Substitutions in an antibody Fv designed against Immunity protein 8

The target was Immunity protein 8 from Rhodobacterales: MDEVTLVKTRLQAGIWEGELYVPDTATDLPEIEVTYLDQPVQGHTLTEDPERDGVWFFRFVVPSEMINDGVQTFLMTERETGRVLNSLSMIAGEGLSEDIRAEMDLLRQELDLLKRAFRRHCVETGSH

The starting Fv, numbered sequentially along each chain, was: VH: EVTLKESGPALVKPTQTLTLTCTFSGFSLNNPLVKVGWIRQPPGKALEWLANIGWEDKTAYNPSLKNRLTISKDTSKNQVVLTMTNMDPVDTATYYCARSHGGPFSVWGQGTMVTVSS VL: DIQMTQSPSSLSASVGDRVTITCLASEDIIEELAWYQQKPGKAPKLLIYAASSLESGVPSRFSGSGSGTDYTLTISSLQPEDFATYYCQQHFYKPSTFGGGTKVEIK

Folding the sequences together gives this model.
């Protein structure tokens, strides 16, 4: 009901910015984790908005060494619950922009793998 | 159990500086969502927020009073101190300190009445 | 600064009556609204936070509702101990601001 939310405000010059809304019911400031292919990515900050209660400015710098041809997806998750709060998907490379259909198919395949992995996790404890 | 208690002078002359101390127990200011705030209430009038202090000495002030207010804390004594300069008879009020968690003030001190007169 | 317009400024009601108090915010405060009860000579007591969440130890006859700019405190069956002044507070924008209060008198 009253859950933490992260809303994108800007992406510019490799910097993803957003606003984290922390509800009145929260007991602690949530720990946000940025991941790429399930690996932690460092370089994010949270700063309290001096003008609005419960609003925190989130900032994540995309590491230059992780900008490659194809599709790169970064997830911003709440560490304690694993809930995905937001994501950044980037498509790079001249050849990839010329074959956008192929990149869409790769994204679809990657999403499908994630959905299957999630389903297997849910079945391992619930069926038996 | 969470408690807060205000202390300071009951009578202050115009132009003098008011110093109020809030002594609290049952919680700490090490949680980024927890703050101690000061609120005042003139006799028969509405409540007015003055200032907050929280984690890492982060402060916020009512902009209408910003040049007159200073808030600080002494974590070794569980105390928050409010200083208000250039007192005037219109500043006569009951002054409260209170604990905030995420914004609303969940626990209040009993308040201290401060009268400003010659 | 966010203006909080609280109405009525006072009311009289009998024990058992349903009482409704309203607060209008000058801007959307996204349900970051609290309700307080204050009895003469006492500090305010938090009743409702997040517009509709009941504070621990507060009787269930108190309830809050609303969104955006319009908020309501309801006492479903007024009791003798409920005569007091009630205040709303927005705490989304700084400075945090309070309504002017509603004095509830029991007849």
């Amino acid at each position: 009901m009253d859950e933490v939310t992260l809303v994108k405000t800007r992406l510019q010059a490799g910097i993803w910015e957003g606003e984290l809304y922390v509800p009145d019911t929260a007991t602690d400031l949530p720990e946000i984790e940025v991941t790429y292919l399930d690996q932690p990515v460092q370089g994010h900050t949270l700063t309290e908005d001096p003008e609005r209660d419960g609003v925190w400015f989130f900032r994540f710098v995309v590491p230059s060494e992780m900008i490659n041809d194809g599709v790169q997806t970064f997830l911003m998750t709440e560490r304690e619950t694993g809930r995905v709060l937001n994501s950044l998907s980037m498509i790079a490379g001249e050849g990839l922009s010329e074959d956008i259909r192929a990149e869409m198919d790769l994204l679809r395949q990657e999403l499908d793998l994630l959905k299957r992995a999630f389903r297997r996790h849910c079945v391992e404890t619930g069926s038996h | 159990e969470v408690t807060l208690k205000e202390s300071g002078p009951a009578l202050v002359k115009p132009t003098q500086t008011l110093t109020l101390t809030c002594t609290f127990s049952g919680f700490s200011l090490n949680n980024p969502l927890v703050k101690v705030g000061w609120i005042r209430q003139p006799p028969g009038k509405a409540l007015e927020w003055l200032a907050n202090i929280g984690w890492e000495d982060k402060t916020a002030y009512n902009p209408s009073l910003k040049n007159r207010l200073t808030i600080s804390k002494d974590t070794s004594k569980n105390q928050v101190v409010l200083t208000m300069t250039n007192m005037d008879p219109v500043d006569t009020a009951t002054y409260y300190c209170a604990r905030s968690h995420g914004g609303p003030f969940s626990v209040w001190g009993q308040g201290t009445m401060v009268t400003v007169s010659s | 600064d966010i203006q909080m317009t609280q109405s009525p400024s006072s009311l009289s009601a009998s024990v058992g009556d349903r009482v409704t108090i309203t607060c209008l915010a000058s801007e959307d405060i996204i349900e970051e609204l609290a309700w307080y009860q204050q009895k003469p000579g006492k500090a305010p007591k938090l009743l409702i936070y997040a517009a509709s969440s009941l504070e621990s130890g507060v009787p269930s006859r108190f309830s809050g509702s609303g969104s955006g700019t319009d908020y309501t405190l309801t006492i479903s069956s007024l009791q003798p101990e409920d005569f007091a002044t009630y205040y709303c507070q927005q705490h989304f924008y700084k400075p945090s601001t309070f309504g002017g209060g509603t004095k509830v008198e029991i007849k």

All structures and outcomes described here were predicted computationally, and none was measured.

Against the starting design, heavy L33M with light Y49V and A50L was predicted to make a poorer binder. Heavy Leu33 had rested against target Val22, Ala26, Asp28 and Leu29, light Tyr49 against target Asp24 and Thr25, and light Ala50 against the same aspartate. The variant could not be placed reliably, so its contacts were unknown and no single substitution could be blamed.

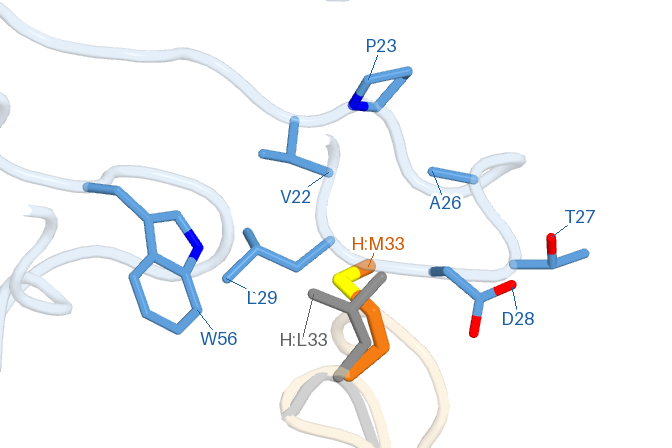
Heavy L33M overlaid on the earlier pose, with the old side chain in gray, the new one in orange and target residues, including Val22, Ala26 and Leu29, in blue. Here and below, any dashes link polar atoms that lie close in one sampled model; a bond that most other predictions lack is treated as absent in the text.

Taking on heavy P104S with light A50L and F92Y resulted in a predicted loss of binding. Heavy Pro104 and light Ala50 had both touched target Asp24, while light Phe92 lay against target Arg52 and shared a backbone hydrogen bond with Asp53. No dependable binding mode emerged to show what replaced these contacts.

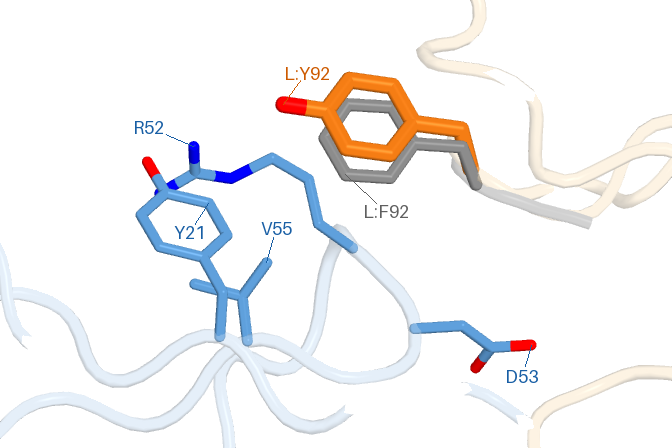
Light F92Y overlaid on the earlier pose, near target Tyr21, Arg52, Asp53 and Val55.

Heavy P32Y with light E32N and A50K hindered modelled binding. Heavy Pro32 had sat against target Leu29 and Trp56, and light Glu32 and Ala50 beside target Asp24. Removing a like charge and adding a lysine should suit that aspartate, so the bulky tyrosine may have been the obstacle, but the complex was too uncertain to tell.

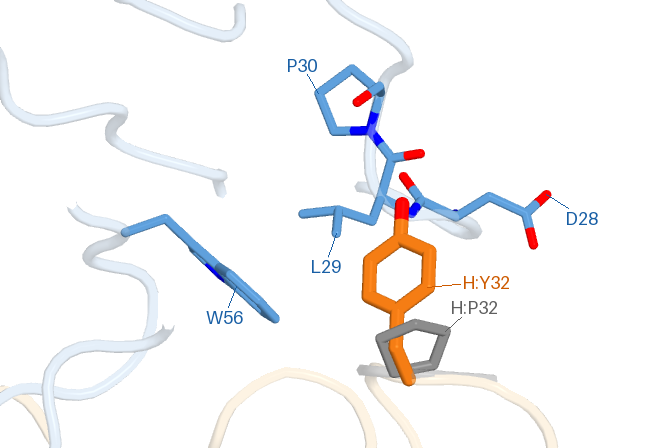
Heavy P32Y overlaid on the earlier pose, near target Leu29 and Trp56.

Heavy H101L was assessed alone, and the computed verdict was a loss. The histidine had contacted target Thr27 and hydrogen-bonded to the backbone of Ala26 and Thr27. A leucine side chain cannot make those bonds, and losing them without compensation probably explained why the variant had no well-defined position.

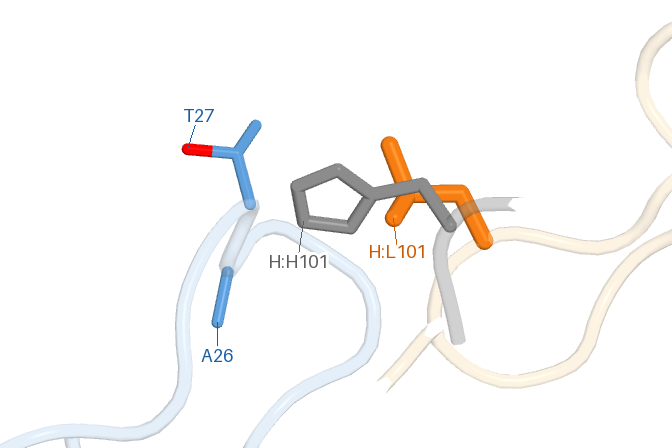
Heavy H101L beside target Ala26 and Thr27.

In the variant carrying heavy H101I with light Y49T and K94Y, the predicted hold on the target was weaker. It gave up the same histidine, the ring beside target Asp24 and Thr25, and the salt bridge from light Lys94 to target Asp53. Any of these could have mattered, and the new contacts were unresolved.

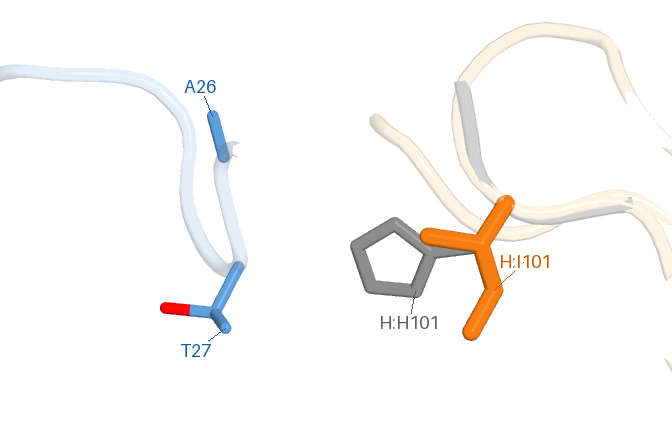
Heavy H101I overlaid on the earlier pose, near target Ala26 and Thr27.

Heavy G103E with light A50R and F92W was expected to leave the Fv binding less tightly. Heavy Gly103 had grazed target Asp53, which might repel a glutamate. The light-chain substitutions added bulk where the Fv had met target Asp24 and Arg52, but no trustworthy structure showed how it was accommodated.

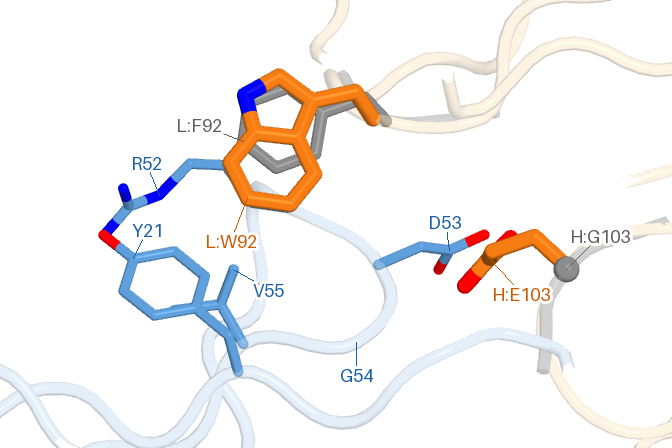
Light F92W and heavy G103E overlaid on the earlier pose, near target Tyr21, Arg52 and Asp53.

Compared with the working design, still the starting sequence, heavy H101L with light S96R gave a poorer predicted binder. Light Ser96 had made no lasting contact, and the variant could not be positioned with confidence. An added positive charge was apparently not enough to offset the lost hydrogen bonds of heavy His101.

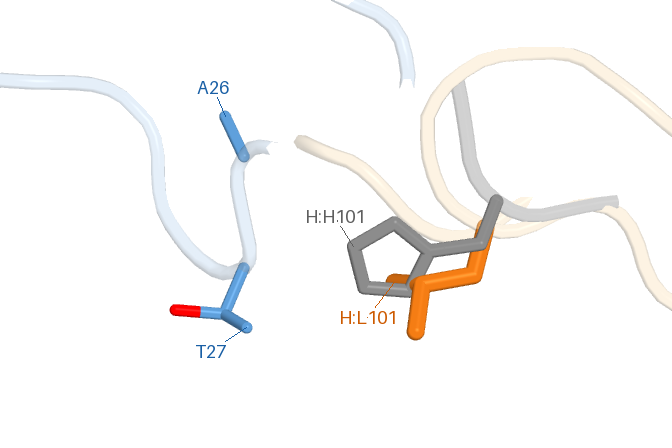
Heavy H101L overlaid on the earlier pose, near target Ala26 and Thr27.

Introducing light F92Q and K94H led to a computed loss of binding. The substitutions removed the aromatic ring against target Arg52 and the lysine paired with target Asp53. Histidine is shorter and mostly neutral, and so was probably a poor replacement in that salt bridge, although the new arrangement remained unclear.

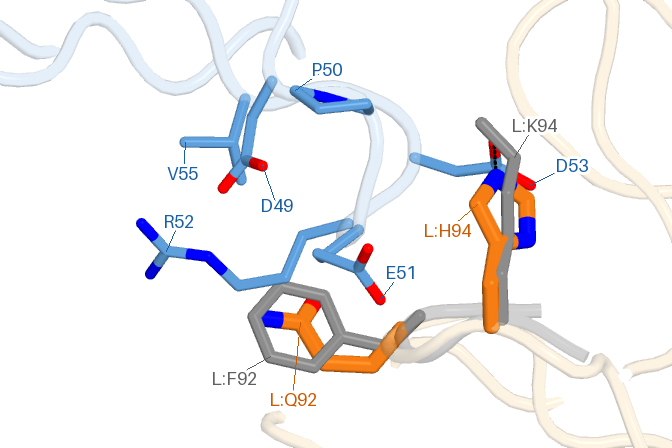
Light K94H and F92Q near target Glu51, Arg52 and Asp53.

Heavy G103T alone hindered predicted binding. The glycine had only brushed target Asp53, and the threonine could not be located reliably, so contacts offered little explanation. CDR-H3 may have needed the small size or backbone freedom of glycine.

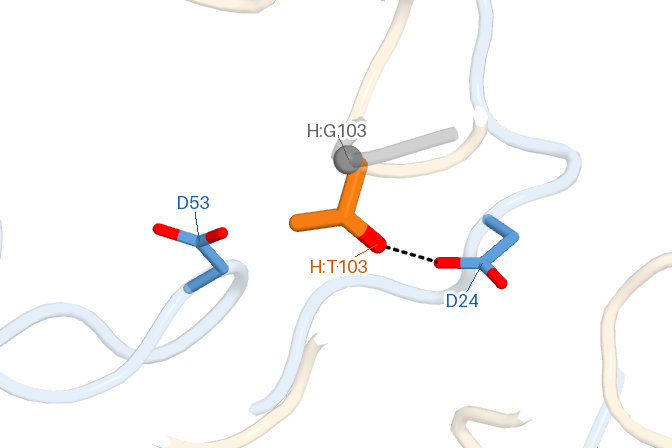
Heavy G103T near target Asp24 and Asp53.

For heavy H101L and G102N with light S96R, the computed verdict was a gain, and this variant became the working design. Heavy Leu101 lost the histidine's hydrogen bonds but still lay against target Thr27. Whereas heavy Gly102 had hardly reached the target, Asn102 touched target Val22 and hydrogen-bonded to the backbone of Val22 and Pro23. Light Arg96 added a salt bridge to target Asp53. Because the other two substitutions had fared poorly as a pair, G102N made the difference in this background, plausibly by restoring a grip on the target backbone.

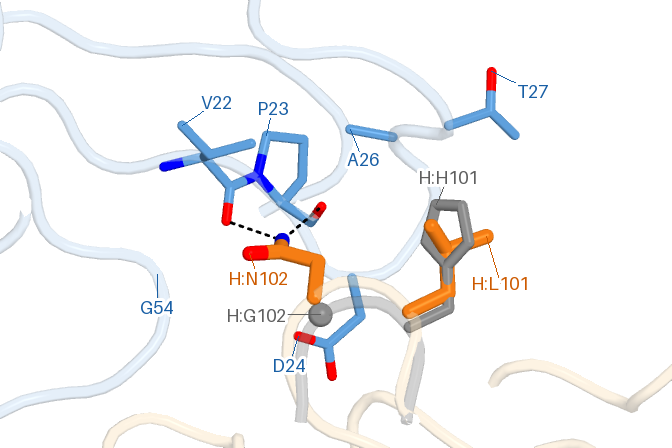
Heavy H101L and G102N near target Val22, Pro23, Ala26 and Thr27.

With heavy N102A and light F92W and R96K, the modelled hold was about unchanged, and the variant was not kept. Heavy Ala102 traded the backbone bonds for contact with target Asp24, while light Lys96 preserved the salt bridge. Light Trp92 lost the backbone bond to target Asp53 but spread across Tyr21, Arg52 and Val55. Heavy Pro104 and light Tyr93 also gained contacts with target Asp24 and Glu51, respectively. Broader packing may thus have made up for the missing hydrogen bonds.

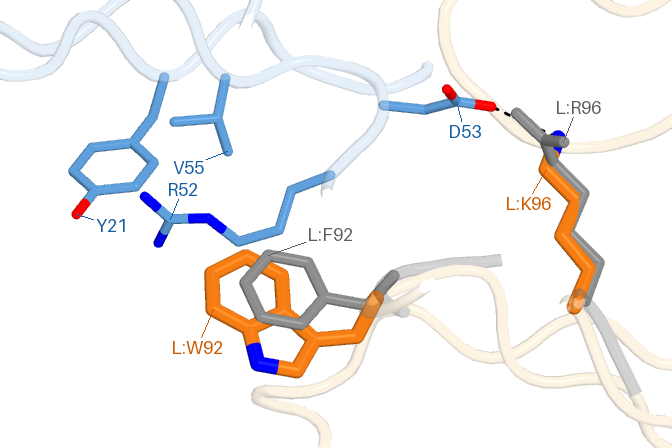
Light F92W and R96K near target Tyr21, Arg52, Asp53 and Val55.

Heavy P32A with light E32R and H91Y was expected to make the Fv bind more tightly, and all three were carried forward. Heavy Ala32 kept the proline's contacts with target Leu29 and Trp56. Light Arg32 replaced a like charge near target Asp24 with a salt bridge, and hydrogen-bonded to the backbone of target Val22. Light His91 by then only skimmed target Asp24 and Asp53, whereas Tyr91 pressed against Asp24 and hydrogen-bonded to it. Although light Tyr49 lost contact with that aspartate, a better chemical match around it was the likely source of the gain.

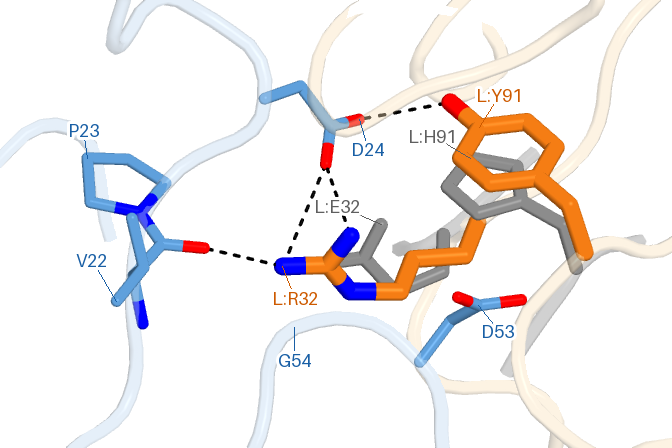
Light E32R and H91Y near target Val22, Asp24 and Asp53.

Against the working design, heavy A32E and L101D were predicted to make a far poorer binder. Heavy Glu32 still met target Leu29 and Trp56, but brought a charge to that hydrophobic patch. Heavy Asp101 lost the leucine's contact with target Thr27 and only grazed Asp24. Both carboxylates were probably costly to bury against so acidic a surface.

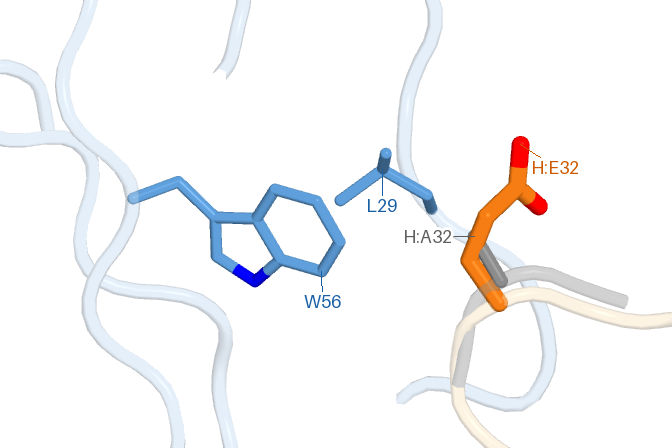
Heavy A32E beside target Leu29 and Trp56.

Taking on heavy W55Q and light E31K produced a predicted improvement in binding, and both were retained. Neither position contacted the target consistently before or after, so contacts did not explain the result. A more positive Fv may have been drawn to the acidic site from a distance.

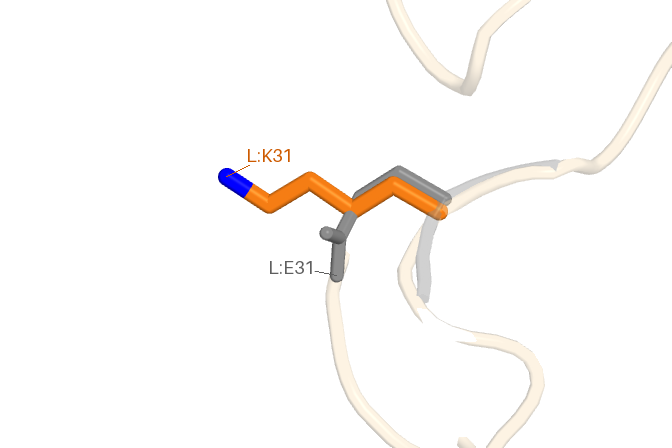
Light E31K, with no target residue near enough to be drawn.

Heavy N102Y with light F92Y severely hindered modelled binding. Heavy Asn102 had bonded to the backbone of target Val22 and Pro23, and light Phe92 had engaged target Arg52 and Asp53, but the variant yielded no credible complex. Tyrosine may have been too large for a site that had accepted asparagine and alanine. However, F92Y had also appeared in an earlier unfavorable variant and could not be ruled out.

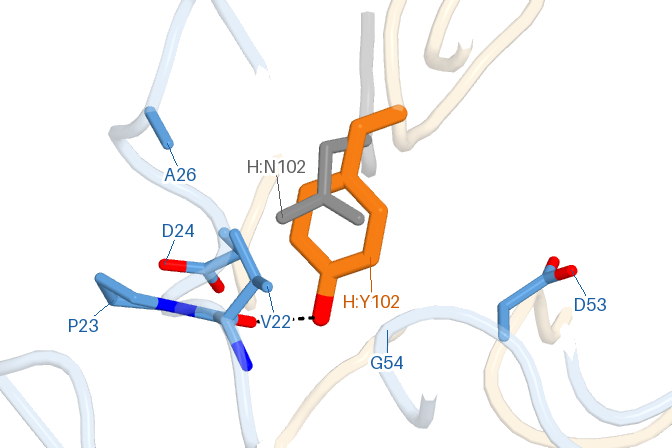
Heavy N102Y near target Val22, Pro23, Asp24 and Asp53.

Light Y91R, F92A and R96H were assessed together, and the computed verdict was a large loss. Light Arg91 formed salt bridges with target Asp24 and Asp53 in place of the tyrosine's packing and hydrogen bond. Light Ala92 kept its backbone bond but no longer covered target Arg52, light His96 touched target Asp53 without a salt bridge, and light Lys94 lost its packing against target Glu51. The new charge pairs apparently could not repay these combined losses.

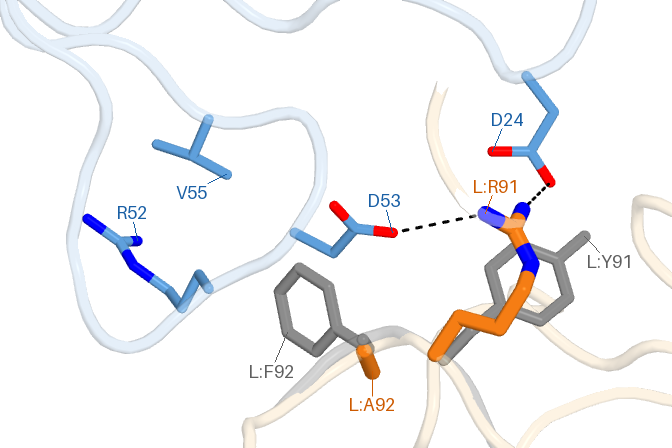
Light F92A and Y91R near target Asp24, Arg52, Asp53 and Val55.

In the light L33F variant, the predicted hold on the target was stronger, and the substitution was kept. Neither leucine nor phenylalanine made a persistent target contact, so the effect was presumably indirect, perhaps through support of the CDR-L1 loop carrying light Arg32.

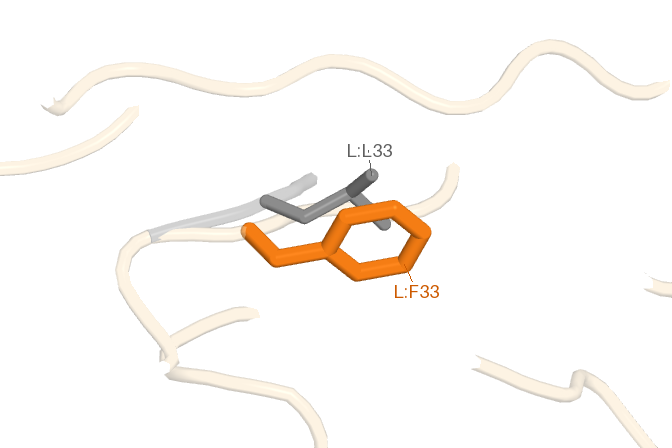
Light L33F, with no target residue near enough to be drawn.

The best design combined heavy P32A, W55Q, H101L and G102N with light E31K, E32R, L33F, H91Y and S96R, and was predicted to bind far better than the starting Fv. Its sequence was: VH: EVTLKESGPALVKPTQTLTLTCTFSGFSLNNALVKVGWIRQPPGKALEWLANIGQEDKTAYNPSLKNRLTISKDTSKNQVVLTMTNMDPVDTATYYCARSLNGPFSVWGQGTMVTVSS VL: DIQMTQSPSSLSASVGDRVTITCLASEDIIKRFAWYQQKPGKAPKLLIYAASSLESGVPSRFSGSGSGTDYTLTISSLQPEDFATYYCQQYFYKPRTFGGGTKVEIK

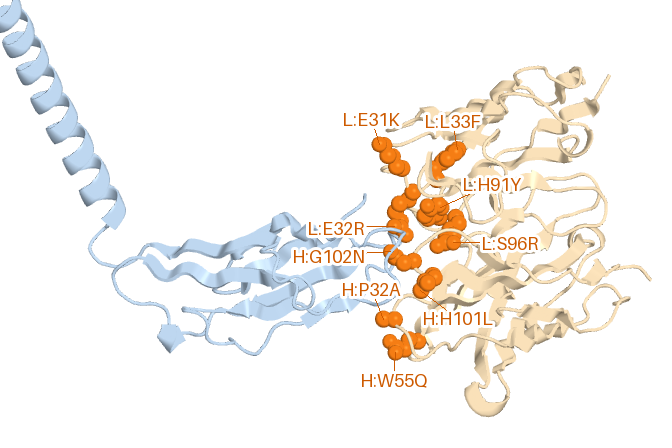
The final complex, with the target in pale blue, the binder in pale orange and side chains that differ from the start as orange spheres.

Overall, the predictions favored positive charge and hydrogen-bond donors around target Asp24 and Asp53. Light Arg32 and Tyr91 served the former, and light Lys94 and Arg96 the latter, with lysine also forming the salt bridge at position 96. Aromatic light Phe92 and Tyr93 covered target Arg52, while the backbone of light 92 and 94 bonded to that of target Asp53 and Glu51. Away from direct contact, light Phe33 was favored, as was the pair of light Lys31 and heavy Gln55.

On the heavy chain, the favored design set nonpolar Ala32 and Leu33 against target Leu29 and Trp56. It also paired heavy Leu101, on target Thr27, with heavy Asn102, whose compact amide reached the target backbone. Heavy Asn31 bonded to target Thr27 and Asp28, and heavy Lys35 paired with target Glu48, although neither was varied. The predictions argued against replacing heavy Gly103 or removing heavy His101 without compensation. With less certainty, because the substitutions came in groups, they also disfavored acidic residues facing the target, bulky rings at heavy 32 or 102, and loss of the aromatic and basic side chains of CDR-L3.